Fitting a nanobody to a bacterial ABC transporter ATP-binding protein

How does a binder grip a surface where charged side chains lie among exposed backbone and small nonpolar patches? Burying a polar group costs it its contact with water, so a good fit must supply new partners as well as a matching shape. That is the problem this nanobody faces on its target, the ATP-binding protein of a bacterial ABC transporter. All structures and binding effects here are predicted by computer, and none is measured.

The target sequence is: MKIGETPVEPAVVVDDLVVTRGKGKARKEILHGISCELPTGSITGLLGSSGCGKTTLIRTVVGAQRITSGSVRVLGEPAGTPRLRRLVSYTSQNLSIYPDISVADNVTYFARLAGAGSSSVAEAIETVGLDEQRNQLVSTLSGGQASRTSLACALVGKPQLLVLDEPTVGLDPLTRESLWTTFRNLANRGVTLLVSSHVMDEARHCDSVLLMRDGEFLAHEPIAHLQERTRTTNAEDAFLALVKQQDHEEANR

The starting nanobody is: QVQLQQSGGGLVQAGGSLRLSCAASGRTRSNGEIGWFRQAPGKEREFVGGIYWRFGDATYADSVRGRFTISRDDAKATVYLQMNSLKPEDTAVYYCATTRIDASFRLSPYSLIWGQGTQVTVSS

Predicted starting complex, target first:
Amino acid sequence: MKIGETPVEPAVVVDDLVVTRGKGKARKEILHGISCELPTGSITGLLGSSGCGKTTLIRTVVGAQRITSGSVRVLGEPAGTPRLRRLVSYTSQNLSIYPDISVADNVTYFARLAGAGSSSVAEAIETVGLDEQRNQLVSTLSGGQASRTSLACALVGKPQLLVLDEPTVGLDPLTRESLWTTFRNLANRGVTLLVSSHVMDEARHCDSVLLMRDGEFLAHEPIAHLQERTRTTNAEDAFLALVKQQDHEEANR
Amino acid sequence: QVQLQQSGGGLVQAGGSLRLSCAASGRTRSNGEIGWFRQAPGKEREFVGGIYWRFGDATYADSVRGRFTISRDDAKATVYLQMNSLKPEDTAVYYCATTRIDASFRLSPYSLIWGQGTQVTVSS
Repeated sequence: MKIGETPVEPAVVVDDLVVTRGKGKARKEILHGISCELPTGSITGLLGSSGCGKTTLIRTVVGAQRITSGSVRVLGEPAGTPRLRRLVSYTSQNLSIYPDISVADNVTYFARLAGAGSSSVAEAIETVGLDEQRNQLVSTLSGGQASRTSLACALVGKPQLLVLDEPTVGLDPLTRESLWTTFRNLANRGVTLLVSSHVMDEARHCDSVLLMRDGEFLAHEPIAHLQERTRTTNAEDAFLALVKQQDHEEANR
Repeated sequence: QVQLQQSGGGLVQAGGSLRLSCAASGRTRSNGEIGWFRQAPGKEREFVGGIYWRFGDATYADSVRGRFTISRDDAKATVYLQMNSLKPEDTAVYYCATTRIDASFRLSPYSLIWGQGTQVTVSS
């Protein structure tokens, strides 16, 4: 561990972030003063159950969520700054691609929105492994191939931060593994990835896991380190151990 | 802003024991890592062991595993390093440190808050 050297700037810095929803007396605090940093060129797995605050955090990072207090900085700028539109790419669970045109046509459309040329289109398609399907209509693709088309569309502008919301849901095991290989290759090329999932086993693909529950972070660390300090052998048991420890701490207050 | 105040240390003969303390003031509600580093003369500062403020067991460098124990007292916002079976090669300035955020030392090595350091000298 290198200590005291000039740091590499993190891609995302979240500092004491509070987000509330609603108005007046019905306001509810969703994020409870959370802090984290996402290292540049890393894959961070955002893990937690449905309703724990993952989507709200993602929305703050991409600039689509008003914050109550604290700060979110992305690539050195406040989240939502117009310059970030070309540097941050976001895919939601719902695919936003056109089924009635080809893979290549979809990627070309998004390339034009991003100011990218034909070489970027070819590169994005190759990156996601769809060279053989490039002229095929999206409506004729498997679910996995459609997901890869959406990923290619997100990549074609060459983002520095890629935020993926449940990108592997509904995919067969071989397709899921292939997609994670693609994510790793992007990270090795310097892209920073934030990947949400409710499937704890996907932690093994990530450089670190950011475990979230009820608007708080339980942990942010490599899965092997978490397993060591919870004395567990898989990610699900590690998460449950932390939940039990949190519940005991709160009960004893 | 979190501040760390160290106490303990000193001179001890090989085989002896010492306990170091690290008290935090101004601590936020974050659940980051707090722990210990050491630096011998002419050497790089190295990790000794760490624990999260709220959850989980401590982890240790291989060189001290089984001899050093980290514990915490949440009510006093204090972390302890119990050093047993001390060896001359344990001689160093010991620093406590904590992450500024809800993360381990491995993820935020440049954002650490440091205590002032305390000398431990183990005579042969």

Numbering runs sequentially along each chain, without an antibody scheme. Each variant makes its swaps in the parent sequence, meaning the best nanobody so far.

What does p.Phe55Gly + p.Arg106Ser do? It is predicted to diminish binding. In the parent sequence, CDR2 residue Phe55 lies against target Gln245 and hydrogen-bonds through its backbone to target Arg229, while CDR3 residue Arg106 hydrogen-bonds to target His225. Removing both large side chains leaves no reliable bound model, and their effects cannot be separated.

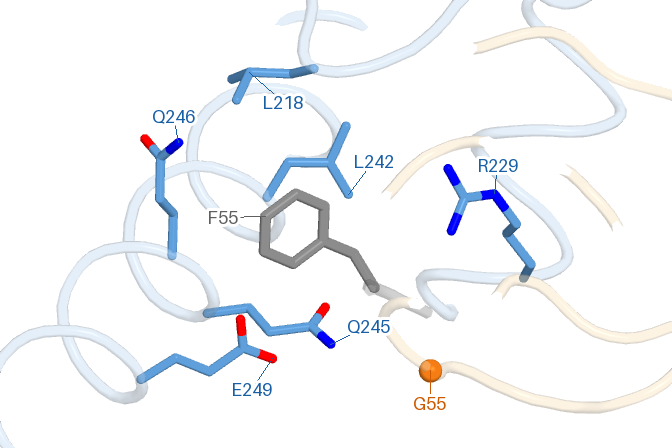
The p.Phe55Gly swap, with the old residue gray, the new one orange and target residues, including Arg229 and Gln245, blue. The close-ups each come from a single predicted structure, whose polar contacts are dashed; a bond that most other predictions lack is treated as absent in the text.

How does p.Ile101Tyr + p.Leu107Val fare? This CDR3 variant is predicted to bind much more tightly and becomes the parent sequence. Tyr101 keeps isoleucine's contacts with target Ser35 and Glu37 but not Cys36, and Val107 stays against target His220 and Glu221 while leaving Ser208. Target Glu37 gains a hydrogen bond from binder Ser108 and contact with binder Tyr110. The pair may help the loop settle, though neither swap can be credited alone.

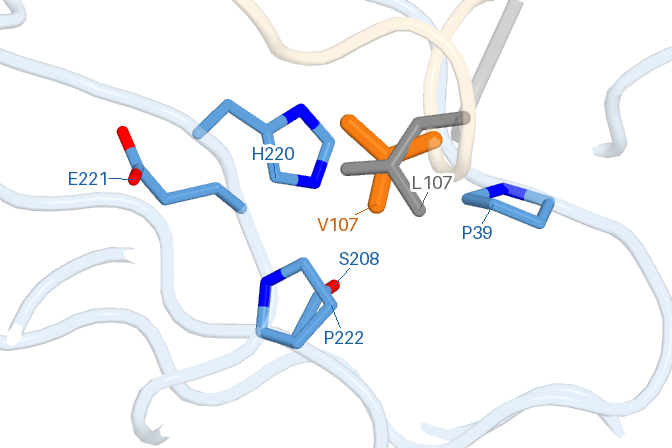
The p.Leu107Val swap beside target Ser208, His220 and Glu221.

What about p.Ser30Lys + p.Glu33Arg in CDR1? Binding is predicted to be far weaker. Ser30 has no lasting target contact, and Glu33 only grazes target His225. The variant is more positive and cannot be placed reliably, but those sparse contacts do not explain why.

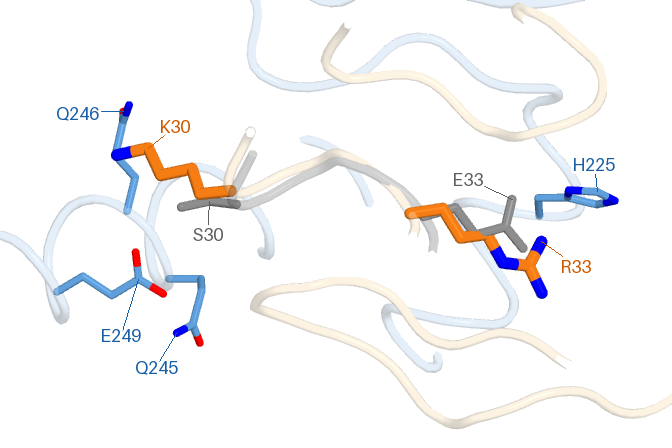
The p.Ser30Lys + p.Glu33Arg swaps with target His225, Gln245 and Glu249.

Does p.Tyr101Phe + p.Arg106Glu change binding? It is predicted to diminish binding sharply, with no dependable pose. Tyr101, beside target Ser35 and Glu37, loses its hydroxyl, and position 106, which now rests on target Pro222 in the parent sequence, reverses its charge. An acid may be unwelcome among this site's glutamates.

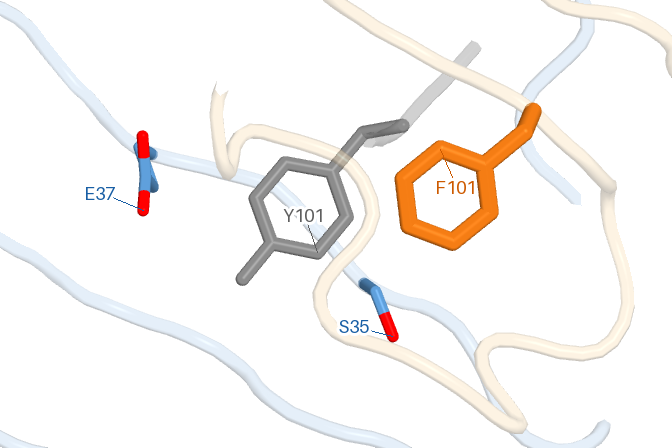
The p.Tyr101Phe swap, overlaid on the parent pose, with target Ser35 and Glu37.

What follows from p.Tyr101Lys + p.Ser104Glu? The nanobody is predicted to bind much more weakly, and its placement is uncertain. Lysine removes the ring beside target Ser35 and Glu37. Ser104 pairs its backbone with that of target His220 and touches target Glu221, so glutamate there could meet repulsion.

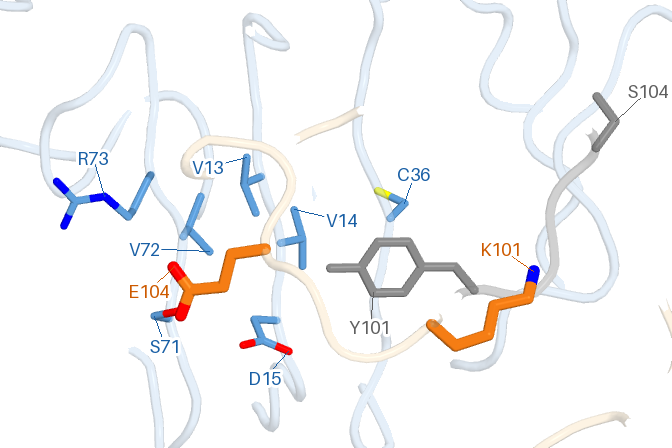
The p.Tyr101Lys + p.Ser104Glu swaps, overlaid on the parent pose, with target Val13, Asp15 and Cys36.

How does p.Tyr52His + p.Ala103Arg compare? It is predicted to bind more weakly. In CDR2, Tyr52 hydrogen-bonds to target Glu221 and lies against His225 and Arg229, whereas the shorter histidine keeps only the Arg229 contact. Arg103 still touches target His220 and adds a salt bridge to Glu37. The binder shifts, gaining CDR1 salt bridges to target Asp15 and Asp16 but losing hydrogen bonds to target Leu218 and Arg229. The new charge pairs apparently fail to cover the losses.

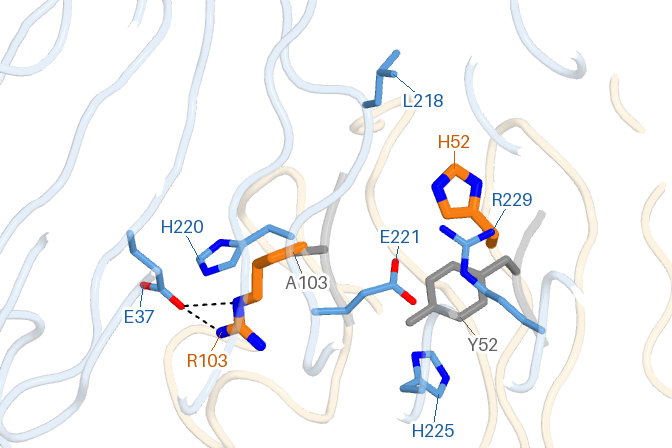
The p.Tyr52His + p.Ala103Arg swaps with target Glu37, His220, Glu221 and Arg229.

What does p.Arg106Gly do alone? This swap is predicted to diminish binding greatly, leaving no trustworthy pose. It removes the side chain that meets target Pro222, and glycine may also loosen CDR3.

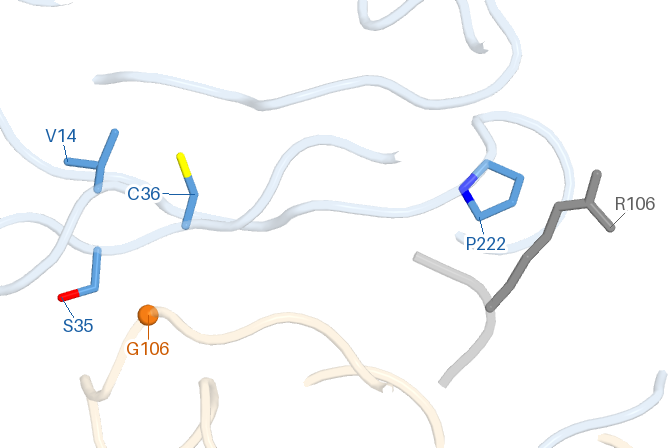
The p.Arg106Gly swap, overlaid on the parent pose, with target Ser35, Cys36 and Pro222.

And p.Phe55Tyr + p.Val107Phe? The variant is predicted to bind far more weakly, with no settled placement. Phe55 nestles among target Thr230, Ala241, Leu242 and Gln245, a partly nonpolar patch where a hydroxyl could be costly to bury. A ring replacing Val107 might also fit poorly against target His220 and Glu221.

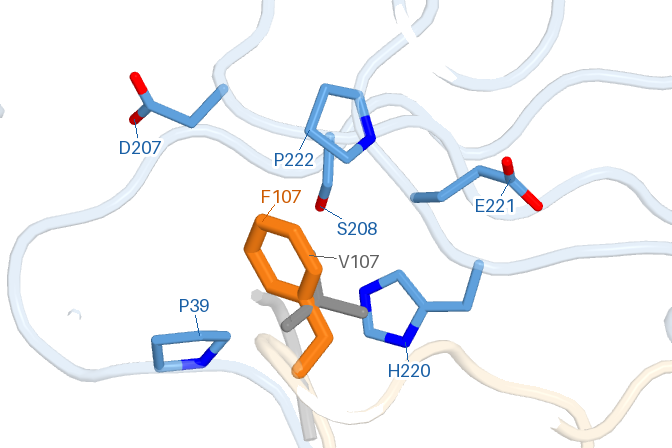
The p.Val107Phe swap near target His220, Glu221 and Pro222.

What comes of p.Ser30Arg + p.Val107Leu? Much weaker binding is predicted. Unlike serine, Arg30 forms salt bridges with target Glu216 and Glu249, but it also approaches the positive target Arg253. Leu107 regains target Ser208, while binder Tyr110 loses target Glu37. Repulsion, altered CDR3 packing or both may outweigh the gains.

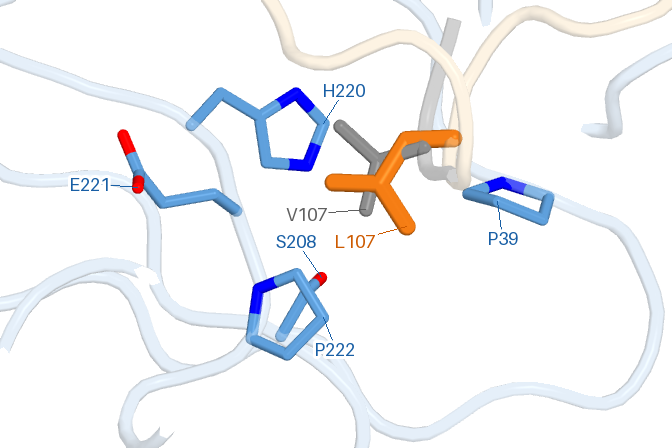
The p.Val107Leu swap with target Ser208, His220 and Glu221.

What is the effect of p.Asp102Ser? Predicted binding is about the same, and the parent sequence is retained. Both residues make a backbone hydrogen bond with target His220, and serine adds contact with target Phe217. The backbone may matter more than the charge at this CDR3 position.

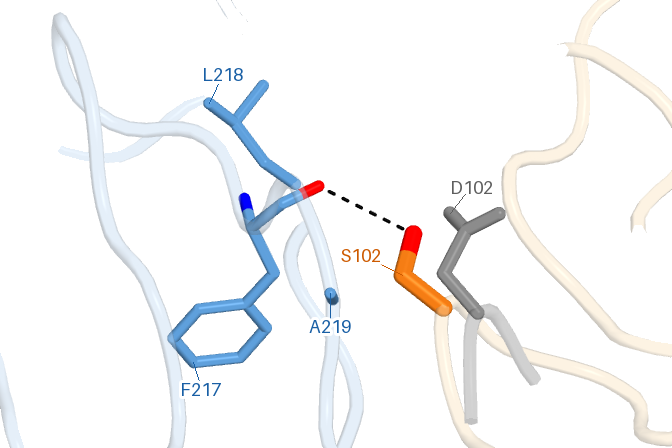
The p.Asp102Ser swap beside target Phe217, Leu218 and Ala219.

How does p.Tyr101Leu + p.Val107Leu behave? The pair is predicted to diminish binding substantially. Leu101 keeps target Ser35 and Glu37 and adds Cys36, but the binder shifts and position 107 loses its hold on target His220 and Glu221. Binder Arg106 and Tyr110 also leave target Pro222 and Glu37, respectively, suggesting a disturbance across the loop.

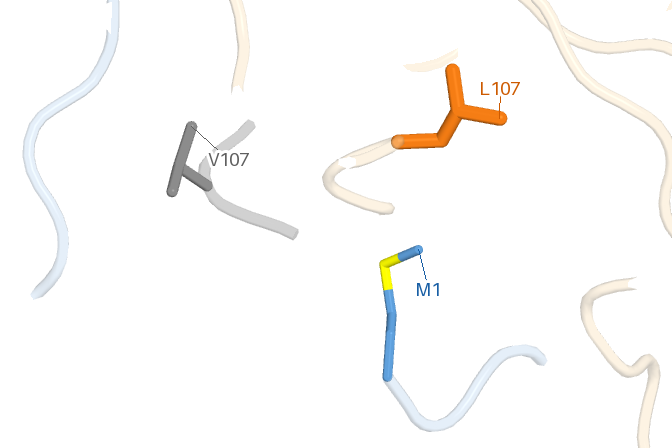
The p.Val107Leu swap near target Met1, with the parent overlaid on the new pose.

What happens with p.Phe55His + p.Ser111Ala? This variant is predicted to bind more weakly. The more polar His55 gives up phenylalanine's packing and its backbone bond to target Arg229, merely brushing target Gln246 and Glu249. CDR3 position 111 skims target Glu37 either way. The contacts point toward position 55, although the pair does not isolate it.

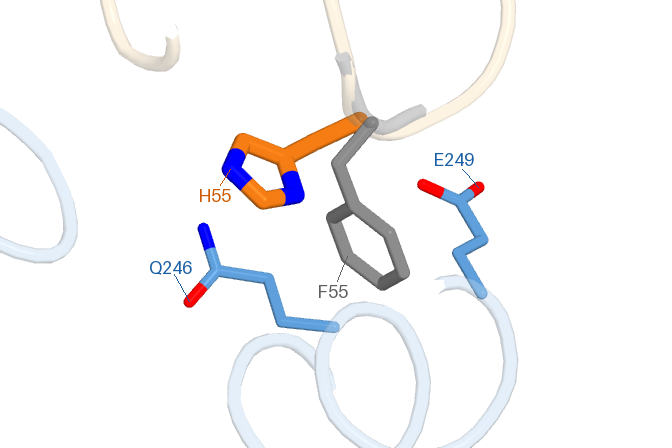
The p.Phe55His swap near target Gln246 and Glu249, with the parent overlaid on the new pose.

Where does p.Phe105Asn + p.Tyr110Met lead? It is predicted to diminish binding severely, and no reliable pose emerges. In the parent CDR3, Phe105 lightly touches target Ile3, while Tyr110 spreads across target Pro7, Val8, Pro10 and Glu37. Aromatic rings pack well against proline, which may be part of what is lost.

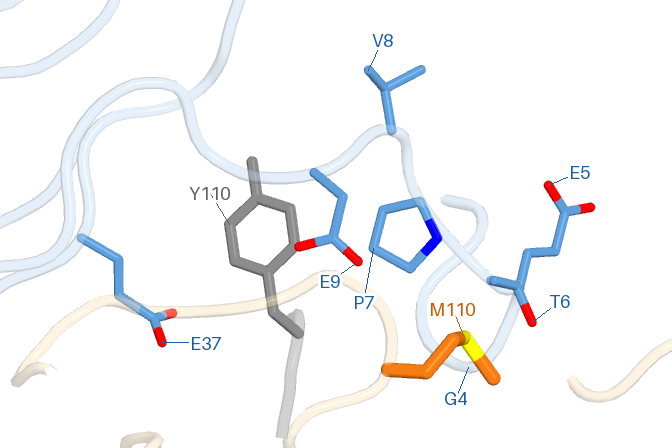
The p.Tyr110Met swap, overlaid on the parent pose, with target Pro7, Val8 and Glu37.

What about p.Val107Tyr by itself? The nanobody is predicted to bind more weakly. Tyrosine keeps valine's partners, adds target Pro39, Ser208 and Pro222, and hydrogen-bonds to the backbone of target Asp207. However, binder Asn31, Ser104 and Arg106 lose contact with target Leu218, Glu221 and Pro222, respectively. The larger side chain seems to gain at other residues' expense.

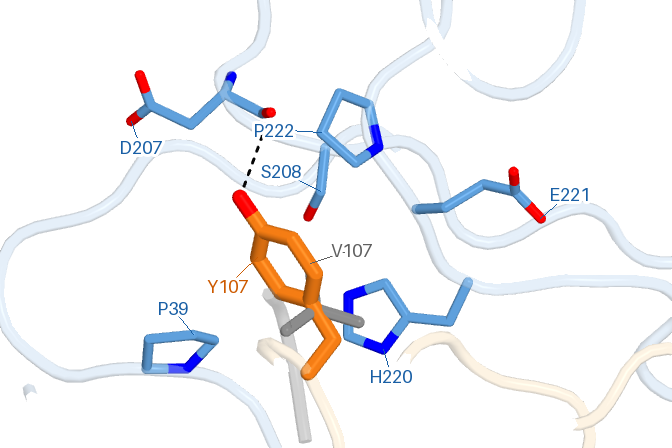
The p.Val107Tyr swap among target Pro39, Asp207, Ser208 and Pro222.

How does p.Ala103Gly fare? It is predicted to boost binding and joins the parent sequence. Losing the methyl group reduces contact with target His220, and a few other contacts go, including binder Asn31's hydrogen bond to target Leu218. Meanwhile binder Arg27 forms a salt bridge with target Asp16, and binder Arg29 engages target Asp15 and Ser35. Glycine may let CDR1 approach these acids. The same gains accompany p.Tyr52His + p.Ala103Arg, so they do not guarantee improvement.

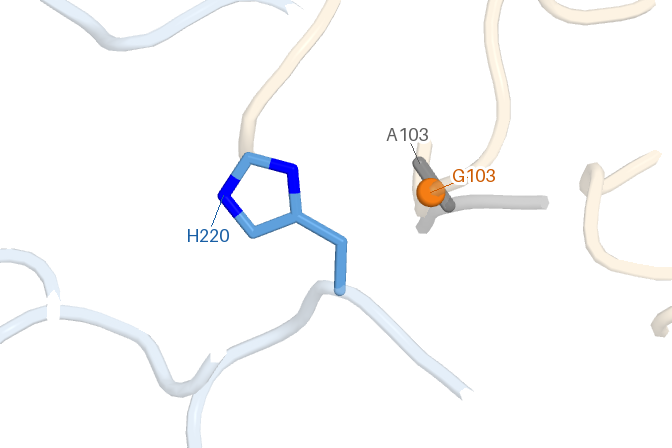
The p.Ala103Gly swap beside target His220.

What does p.Arg106Gly + p.Pro109Arg do? It is predicted to bind much more weakly. Arg106's contact with target Pro222 disappears, as does Pro109's faint touch on target Met1 and Ile3, and neither replacement finds a stable partner. The binder shifts and its Arg54 loses a salt bridge to target Glu249. Gaining glycine while losing proline may leave CDR3 too flexible.

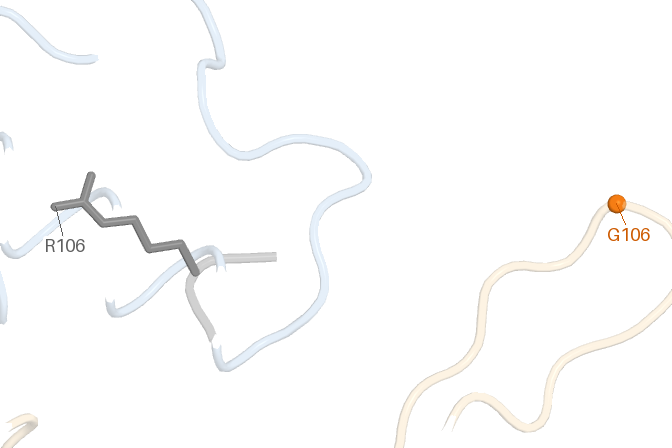
The p.Arg106Gly swap, with the parent overlaid on the new pose and no target residue near enough to draw.

And p.Arg29Ser + p.Arg106Gly? These swaps are predicted to diminish binding greatly. Ser29 loses arginine's salt bridges to target Asp15 and Asp16 and its hydrogen bond to Ser35, while Gly106 leaves target Pro222 and only grazes Met1. Since p.Arg106Gly alone is costly in an earlier parent, position 29's share is unclear.

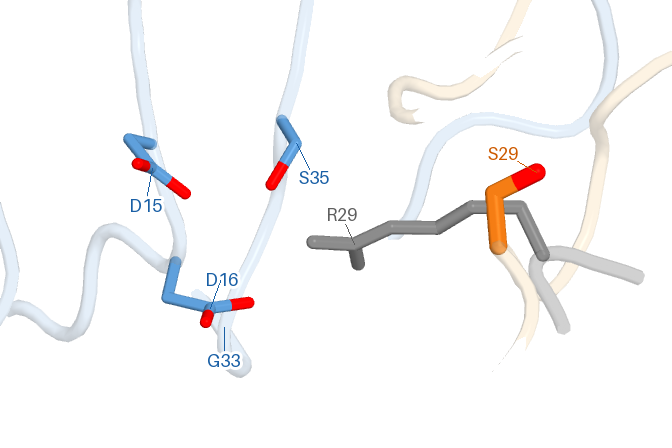
The p.Arg29Ser swap with target Asp15, Asp16 and Ser35.

Which design comes out best? It carries p.Ile101Tyr + p.Ala103Gly + p.Leu107Val and is predicted to bind much more tightly than the starting nanobody, with a confidently modelled interface.

Its sequence is: QVQLQQSGGGLVQAGGSLRLSCAASGRTRSNGEIGWFRQAPGKEREFVGGIYWRFGDATYADSVRGRFTISRDDAKATVYLQMNSLKPEDTAVYYCATTRYDGSFRVSPYSLIWGQGTQVTVSS

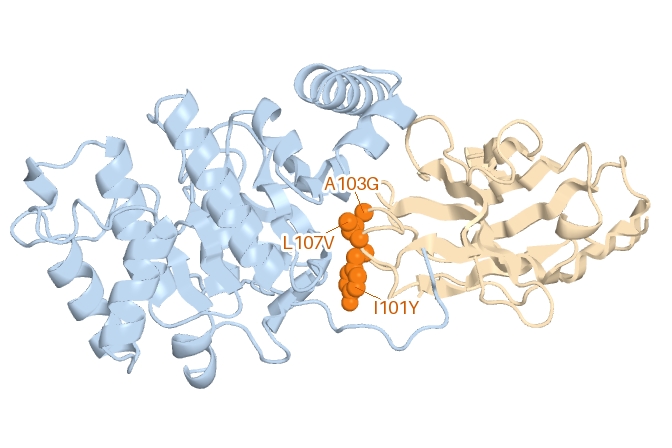
The whole complex, with the target pale blue, the binder pale orange and the changed positions 101, 103 and 107 as orange spheres.

What does this target want from a binder? The predictions favor a CDR3 that spans two stretches of target strand. Binder Tyr101 and the hydroxyls of Ser108 and Ser111 meet the stretch from target Ser35 to Glu37. Along target His220 to Pro222, the binder offers a tiny Gly103, backbone pairing at Ser104, a compact Val107 and a long Arg106. Single swaps support the choices at 103, 106 and 107 most directly.

Around that core, the favored model places binder Tyr52's hydrogen bond at target Glu221, Phe55's ring on target Leu242 and Gln245, and Tyr110's ring on target Pro7 and Val8. Binder arginines 27, 29 and 54 pair with target acids, and binder Asp57 pairs with target Arg231. The predictions argue against removing Arg106 or enlarging Val107 and, on the less direct evidence of paired swaps, against replacing the interface aromatics. They give no reason to add bulk or salt bridges that disturb the existing fit.